Interviewer: The binder, an antibody Fv, covers a surface of strands and loops, dotted with acidic and hydrophobic side chains, on a Knr4/Smi1-like domain-containing protein from Cyanophyceae.

The target is: MKDNNSIHQAIDRIHELGNVETGRGPKHPTSPNPQLASEIADFIDKYSFLKKDQSYVEFLECYAGLLLYRDNDFMSLGIYGFDDDVSLHLVKGEGELIDEAGMLTFADLTLPLQEGDKRADNLIGTGFAFDATQQRPWGVYRCINNQPYHWYCGTFLEWLEKLANQKGRLLEDPTPLLR

The starting binder is: VH: QVQLPESGPRLVKPSETLSLTCSVSGESINLRILVWTWIRQHPGKGLEWIGNIRFNGTTNYSPSLKTRLTISIDTSKNQFYLRLNSATAADTAVYYCARAVHLALFSHGYHVTMDVWGQGTTVTVSS VL: DIVMTQSPLSLPVTPGEPASISCRSSQSKKDEKRKNNVDWYLQKPGQSPQLLIYLTERRDSGVPDRFSGSGSGTYFTLKISRVEAEDVGVYYCMQSYKTVITFGQGTKVEIK

This is the structural model for those sequences.
């Protein structure tokens, strides 16, 4: 039976959306970096609720983090994580990373309202997070700008597939009135 | 129109804490793509980054100031704050707050562009 | 820590002529595989700094097209194709590197 690792297929398709960099290098999984393995293990032990989503754990171990961007329209997506010597470690180890809503953000998506305009007041930020309190149904939650979090999908893998299948559009909020 | 007035005592005695407030008007401080920044400029010198903070309290500090430095945020008041402990005459400067945009697109996952600046406030540390 | 070194530190200019300011980052060549960027800020006399160029080459809204930025790796340049009297002030380059923000020393541009 073919080893069909769905996160790897989703990541491969994401390369079609723009420029992609991961914490580990090439678009395919490599052997885990031994220097990072203990950092990733310590992070998962600290936030053990993340073990509910093994596809996210596998993502951290195989890719360590991901940056997707397009040069001229300022669409970007950061999936926080780890790398050898550069801070895709936007998930900081200092203090508590869980916000006032009880959420641990794993990704931020930035989209322009008007193409080619890159100033802060033309950009919409969308956060994607896991519920650290475990008092809500498990899944990925979405927060557009400063609006409340809403359940978005069931797993990190499903989230990656939505990104890949919808070419980033459904991760965008089509609701400009929320600005 | 986004505006970032700085406020706080203009005279601070040595060994006391330098405390400043940046009051953000014209937009919510609670926006995920924004990074709220403190910069200072010593008399006759250039710009020095102090640190920054995001809406969720995540901070980055200048290594040279980190041991004395606290930056905090109050999203309900639309303000962020600078505290620099154990002030000395070397802390005499014009202090600016600035709005920055987190541009994850174009560097090792992180680039910050300060597109709106406050007017600056002069703080003198003297007996 | 990164040091950003500007050259020259003082630049007297004649209106109508071009001007060029350089900025070098002290970052290790081992890090050169990722794209580096700088911003450029202008502080006119008696004013707060203002953004001119972000991400190395992109003009902020309202910045005249006589200003241009370029560079890669550890070396970056700001050019003014035809200096005007209103362009006087101190120009700063800035780099974000591993979450630390570092400014150059500044280049004072003034009319001869």
């Amino acid at each position: 039976m073919k080893d069909n690792n769905s996160i790897h297929q989703a990541i491969d398709r994401i390369h079609e959306l723009g420029n992609v960099e991961t914490g580990r290098g090439p678009k395919h999984p490599t052997s885990p970096n031994p220097q990072l393995a203990s950092e990733i293990a310590d992070f998962i032990d600290k936030y053990s609720f993340l073990k509910k989503d093994q596809s996210y754990v596998e993502f951290l171990e195989c890719y360590a983090g991901l940056l997707l961007y397009r040069d001229n329209d300022f669409m970007s997506l950061g999936i926080y994580g780890f790398d050898d010597d550069v801070s895709l470690h936007l998930v900081k180890g200092e203090g508590e990373l869980i916000d006032e809503a009880g959420m641990l953000t794993f990704a931020d998506l930035t989209l322009p309202l008007q193409e080619g305009d890159k100033r802060a007041d033309n950009l919409i930020g969308t956060g994607f997070a896991f519920d650290a309190t475990q008092q809500r149904p498990w899944g990925v939650y979405r927060c557009i700008n400063n609006q409340p979090y809403h359940w978005y999908c069931g797993t990190f893998l499903e989230w990656l597939e939505k990104l890949a299948n919808q070419k980033g559009r459904l991760l965008e909020d089509p609701t400009p009135l929320l600005r | 129109q986004v505006q970032l007035p700085e406020s706080g005592p203009r005279l601070v005695k040595p060994s006391e804490t330098l405390s400043l407030t940046c009051s953000v008007s014209g937009e919510s401080i609670n926006l995920r793509i924004l990074v709220w920044t403190w910069i200072r400029q010593h008399p006759g010198k250039g710009l020095e980054w102090i640190g920054n903070i995001r809406f969720n309290g995540t901070t980055n500090y200048s290594p040279s100031l980190k041991t004395r430095l606290t930056i905090s945020i109050d999203t309900s008041k639309n303000q962020f704050y600078l505290r620099l402990n154990s002030a000395t005459a070397a802390d005499t400067a014009v202090y600016y707050c600035a709005r920055a945009v987190h541009l994850a697109l174009f560097s090792h996952g992180y680039h910050v562009t300060m597109d709106v600046w406050g007017q600056g406030t002069t703080v003198t540390v003297s007996s | 820590d990164i040091v950003m070194t500007q050259s020259p530190l003082s630049l007297p200019v004649t209106p109508g002529e071009p001007a060029s300011i350089s900025c070098r980052s002290s970052q290790s060549k081992k890090d050169e595989k990722r794209k580096n960027n700088v911003d450029w800020y202008l502080q006119k006399p008696g004013q707060s700094p203002q953004l001119l160029i972000y991400l190395t080459e992109r003009r902020d809204s309202g910045v005249p097209d006589r200003f241009s930025g370029s560079g890669s790796g550890t070396y970056f340049t700001l050019k003014i194709s035809r200096v005007e009297a209103e362009d006087v002030g101190v120009y700063y380059c800035m780099q974000s590197y591993k979450t630390v923000i570092t400014f150059g020393q500044g280049t004072k541009v003034e009319i001869k």

Designer: All structures and outcomes here are predicted, and none is measured. H: and L: mark the binder's heavy and light chains, each numbered sequentially; unprefixed residues are the target's.

Interviewer: In CDR-H3, H:Val101 rests against Ala120 and H:His108 against Val86. With isoleucine and glycine in their respective places, how well does the mutant bind?

Designer: Probably about as well as before. Isoleucine keeps the Ala120 contact, while glycine only grazes Leu67, Tyr69 and Ser87. The histidine seems dispensable in this pairing. The starting binder remains the working design.

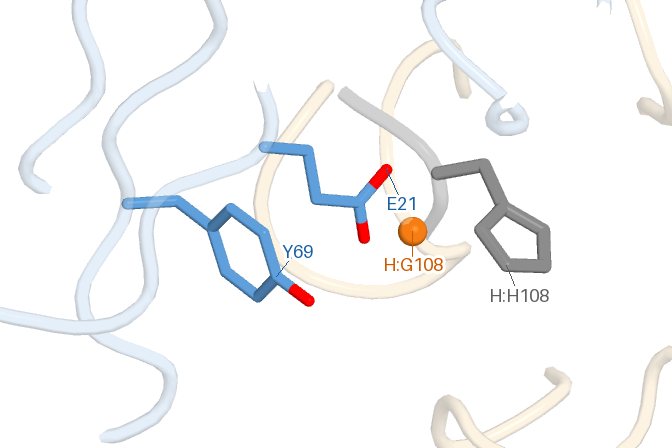
Glycine in place of H:His108 near Glu21 and Tyr69, with the old binder overlaid on the new pose; close-ups show old side chains gray, new ones orange and target residues blue. Each close-up shows one of several predicted models, with close polar atoms joined by dashes; the text goes by what most predictions agree on, which may be fewer bonds.

Interviewer: H:Asp115 in CDR-H3 brushes Ala120, and framework L:Tyr54 lies against Phe74 and Lys118. Can glycine in place of both out-bind the working design?

Designer: No, the prediction is a tie, so neither is kept. Neither glycine makes steady contact, and the pose shifts, parting H:Asn30 from Asn146 and H:Val101 from Ala120. These losses leave the tie unexplained.

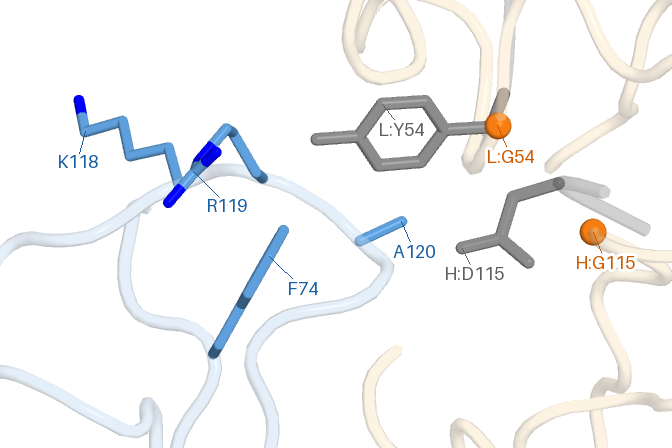
Glycine in place of L:Tyr54 and H:Asp115, with Phe74, Lys118, Arg119 and Ala120.

Interviewer: H:Arg32 in CDR-H1 forms a salt bridge with Asp108, hydrogen-bonds to Thr105 and Tyr149, and contacts Thr126, Gly127, Cys143 and Asn145. Could isoleucine in its place tighten the hold?

Designer: No, the predicted hold is far looser, with no reliable pose. Short and nonpolar, isoleucine presumably cannot replace arginine's reach, charge or hydrogen bonds.

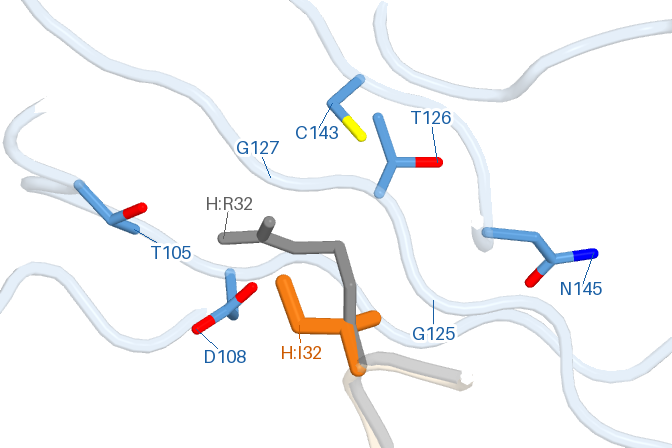
Isoleucine in place of H:Arg32, overlaid on the earlier pose, with Thr105, Asp108 and Thr126.

Interviewer: How does proline in place of H:Asp115, the residue brushing Ala120, affect the bound state?

Designer: The modelled bound state is destabilised. Proline only skims Asp121. Since glycine is tolerated here in the double mutant, the cost may come from proline constraining the loop's backbone.

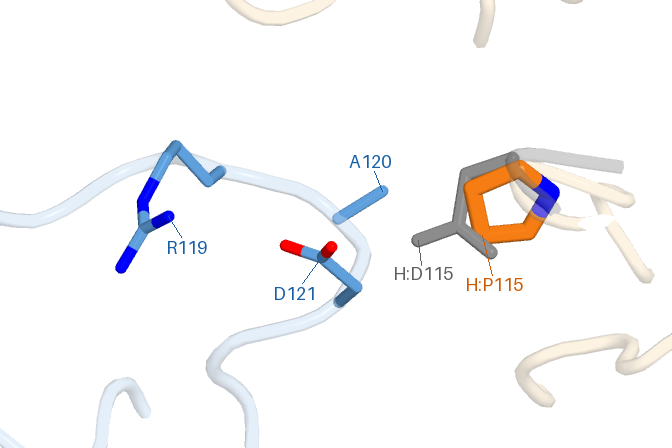
Proline in place of H:Asp115, with Arg119, Ala120 and Asp121.

Interviewer: H:Tyr110 in CDR-H3 has no steady contact, and L:Arg58 in CDR-L2 leans on Phe74. Does leucine in place of the tyrosine, with asparagine in place of the arginine, reduce the hold?

Designer: No, the predicted hold becomes firmer, and this is now the working design. Leucine meets Leu88, while asparagine just grazes Lys118. The new hydrophobic contact may help, as may removing a positive charge near that lysine, but neither mutation is tested alone.

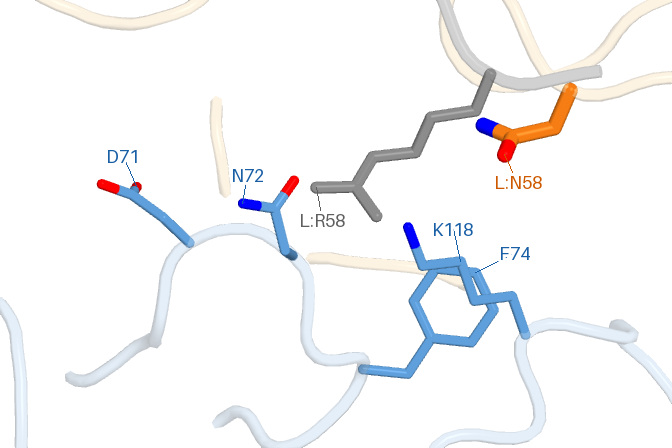
Asparagine in place of L:Arg58, with Asp71, Asn72, Phe74 and Lys118.

Interviewer: H:Arg32 still bonds to Asp108, Thr105 and Tyr149, while H:Gly57 in CDR-H2 skims Glu94, Gly95 and Glu96. With tyrosine in place of H:Arg32 and arginine in place of H:Gly57, how good is binding?

Designer: Probably far poorer than before, and no dependable pose emerges. Losing the Asp108 salt bridge could suffice to explain it, so the new arginine's effect is unknown.

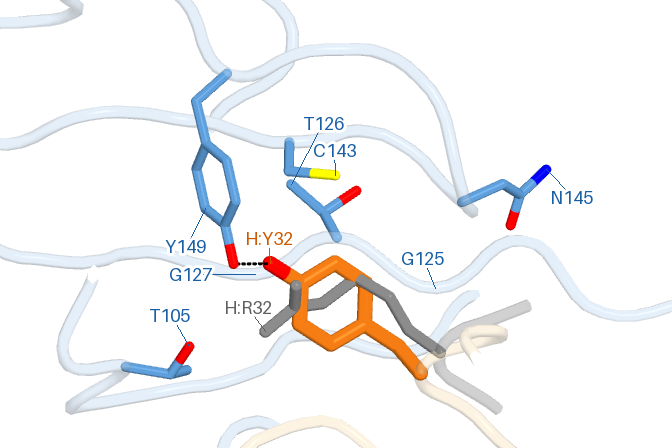
Tyrosine in place of H:Arg32, with Thr105, Thr126, Cys143 and Tyr149.

Interviewer: H:Ala104 in CDR-H3 has no steady partner. Can proline in its place out-bind the working design?

Designer: No, it is predicted to tie and is not adopted. Proline nestles against Phe74, Met75, Thr110 and Leu123, and H:Ile33 gains Ile124, while H:Val101 loses Ala120. Extra contact evidently need not improve a design.

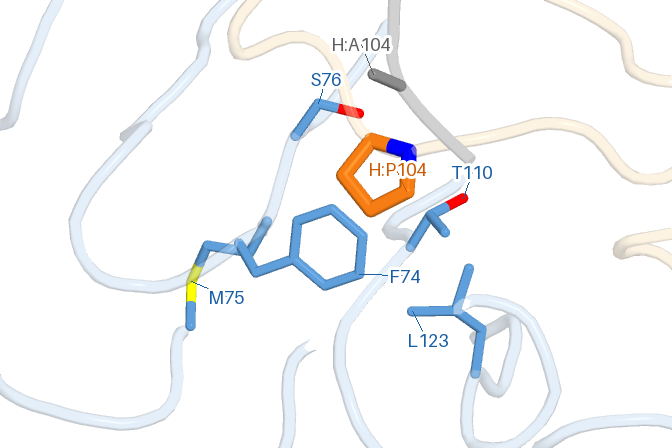
Proline in place of H:Ala104, with Phe74, Met75, Thr110 and Leu123.

Interviewer: H:Arg54 in CDR-H2 hydrogen-bonds to Tyr80 and forms a salt bridge with Asp108. Could lysine in its place give a tighter hold?

Designer: No, a looser one is expected. Lysine hardly reaches either partner. H:Ile33 also loses Gly125, and H:Thr59 and H:Tyr61 lose Glu94. Charge alone seems insufficient; arginine's longer side chain and broad guanidinium group probably let it engage both partners.

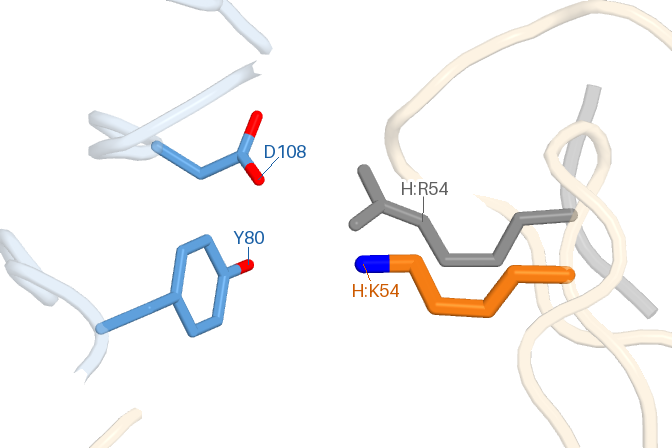
Lysine in place of H:Arg54, with Tyr80 and Asp108.

Interviewer: In CDR-H1, H:Asn30 lightly touches Asn145 and Asn146, and H:Ile33 sits against Leu123 and Gly125. What do aspartate in place of H:Asn30 and phenylalanine in place of H:Ile33 do to the bound state?

Designer: It is greatly destabilised in the prediction, with no convincing pose. The ring may crowd the strand it faces, or the negative charge may suit this acidic target poorly. Either could disturb nearby H:Arg32.

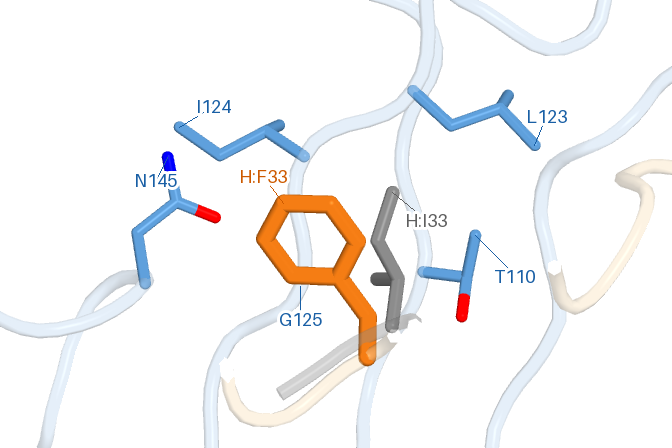
Phenylalanine in place of H:Ile33, overlaid on the earlier pose, with Leu123, Ile124 and Gly125.

Interviewer: L:Leu55 in CDR-L2 contacts Phe74. Does threonine in its place reduce the hold?

Designer: No, the computed hold is about the same, and leucine stays. Threonine still meets Phe74, suggesting that a smaller side chain suffices.

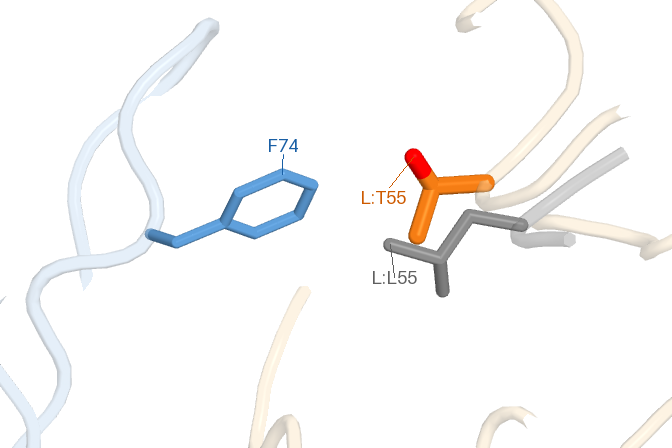
Threonine in place of L:Leu55, with Phe74.

Interviewer: H:Arg54 engages Tyr80 and Asp108, and H:Phe106 in CDR-H3 rests on Tyr69. With asparagine in place of H:Arg54 and glutamate in place of H:Phe106, how well does it bind?

Designer: Probably far less well, and the pose is unresolved. Asparagine cannot form the salt bridge, and glutamate brings negative charge near Asp71 and Asp73. Either or both could be responsible.

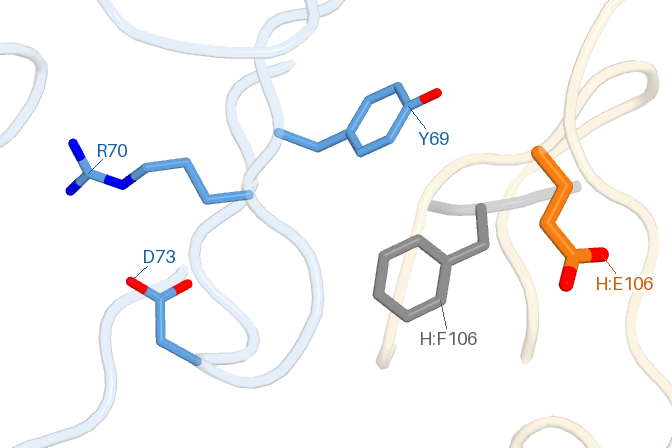
Glutamate in place of H:Phe106, with Tyr69, Arg70 and Asp73.

Interviewer: Can serine in place of H:Arg32, the partner of Asp108, Thr105 and Tyr149, out-bind the working design?

Designer: No, it is predicted to fall far short, without a credible pose. Serine is polar but, like isoleucine and tyrosine, uncharged. The site appears to need a long, positive side chain.

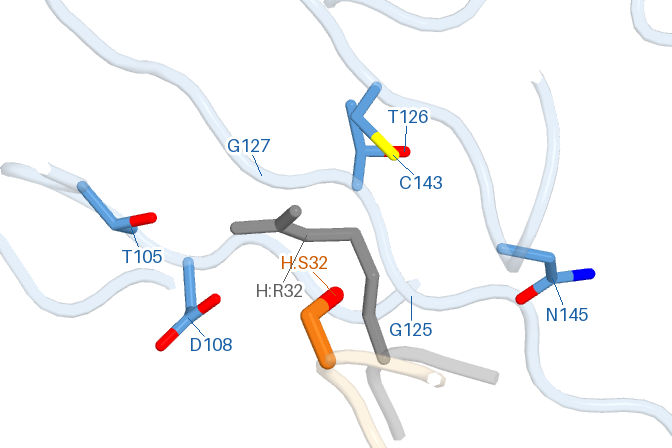
Serine in place of H:Arg32, with Thr105, Asp108 and Thr126.

Interviewer: H:Leu34 in CDR-H1 makes no steady contact. Could tyrosine in its place tighten the hold?

Designer: Yes, the predicted hold is tighter, making this the working design. Tyrosine has no steady target contact either, but H:Thr58 now meets Leu97. The effect is probably indirect, perhaps through support of the neighbouring loops.

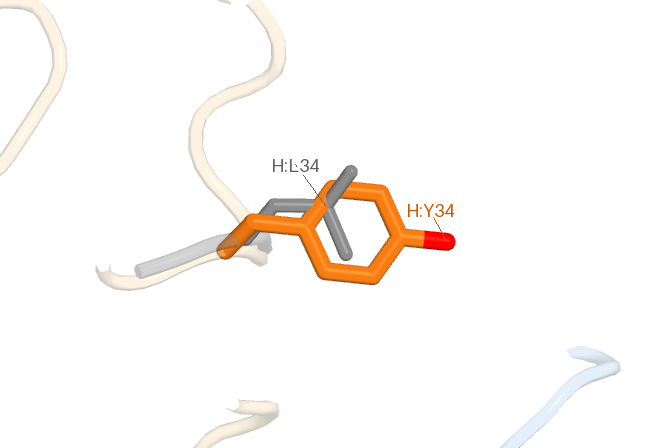
Tyrosine in place of H:Leu34, with no target residue near enough to draw.

Interviewer: H:Leu103 in CDR-H3 fits against Phe74 and Ala120. How does phenylalanine in its place affect the bound state?

Designer: It is predicted to be destabilised. The ring contacts Leu123 instead. H:Ser28 loses its hydrogen bond to Asn146, L:Arg34 loses one to the Asp85 backbone, and H:Thr58 leaves Leu97. The extra bulk may nudge the whole binder out of position.

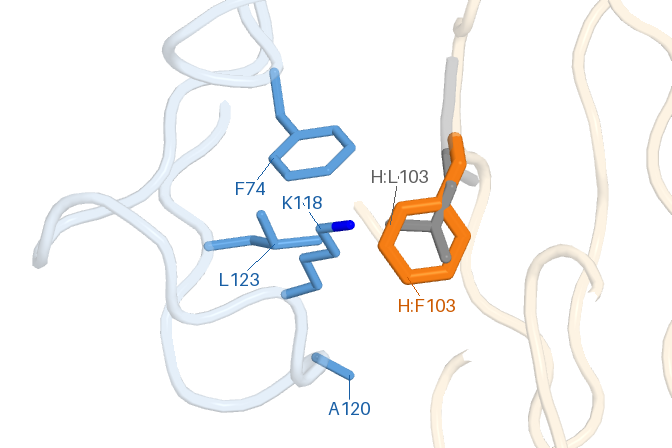
Phenylalanine in place of H:Leu103, with Phe74, Ala120 and Leu123.

Interviewer: H:Phe106 now lies against Asp71, while L:Lys29 in CDR-L1 has no steady contact. Does leucine in place of H:Phe106, with arginine in place of L:Lys29, reduce the hold?

Designer: Yes, the modelled hold is reduced. Leucine contacts Phe74 instead, and arginine finds no steady partner. H:Phe55 loses Asp99, H:Thr58 loses Leu97, and L:Arg34 loses its bond to the Asp85 backbone. The aromatic ring may help seat the binder, though the two effects cannot be separated.

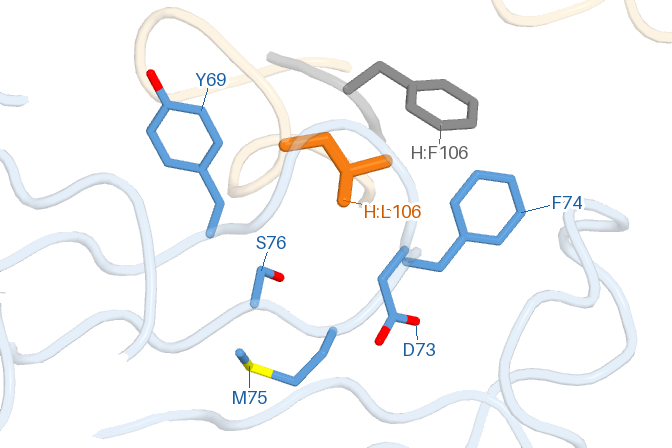
Leucine in place of H:Phe106, with the old binder overlaid on the new pose, near Tyr69, Asp73 and Phe74.

Interviewer: Which design is best overall?

Designer: The one carrying H:Tyr34, H:Leu110 and L:Asn58. It is predicted to bind far better than the starting binder, with moderate confidence in the interface.

Its sequence is: VH: QVQLPESGPRLVKPSETLSLTCSVSGESINLRIYVWTWIRQHPGKGLEWIGNIRFNGTTNYSPSLKTRLTISIDTSKNQFYLRLNSATAADTAVYYCARAVHLALFSHGLHVTMDVWGQGTTVTVSS VL: DIVMTQSPLSLPVTPGEPASISCRSSQSKKDEKRKNNVDWYLQKPGQSPQLLIYLTENRDSGVPDRFSGSGSGTYFTLKISRVEAEDVGVYYCMQSYKTVITFGQGTKVEIK

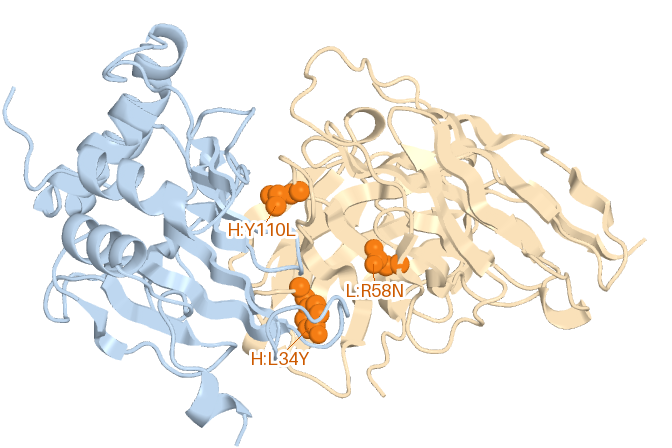
The final complex, target pale blue and binder pale orange, with side chains that differ from the start as orange spheres.

Interviewer: What does this target want from a binder?

Designer: Above all, the predictions favor H:Arg32 and H:Arg54 converging on Asp108, with hydrogen bonds to Thr105, Tyr149 and Tyr80. They also favor H:Leu103 against Phe74 and Ala120, and H:Tyr34 as indirect support. Less certainly, since the evidence comes from paired mutations, they favor H:Ile33 against Leu123, aromatic H:Phe106, and H:Leu110 against Leu88 together with L:Asn58. Further salt bridges join H:Lys66 to Glu94, L:Arg34 to Glu21 and L:Lys98 to Asp85, though their importance is untested.

The predictions argue against replacing either arginine at Asp108, even with lysine in place of H:Arg54, and against phenylalanine in place of H:Leu103 or proline in place of H:Asp115. More tentatively, they discourage extra bulk at H:Ile33 and new negative charges facing this acidic surface.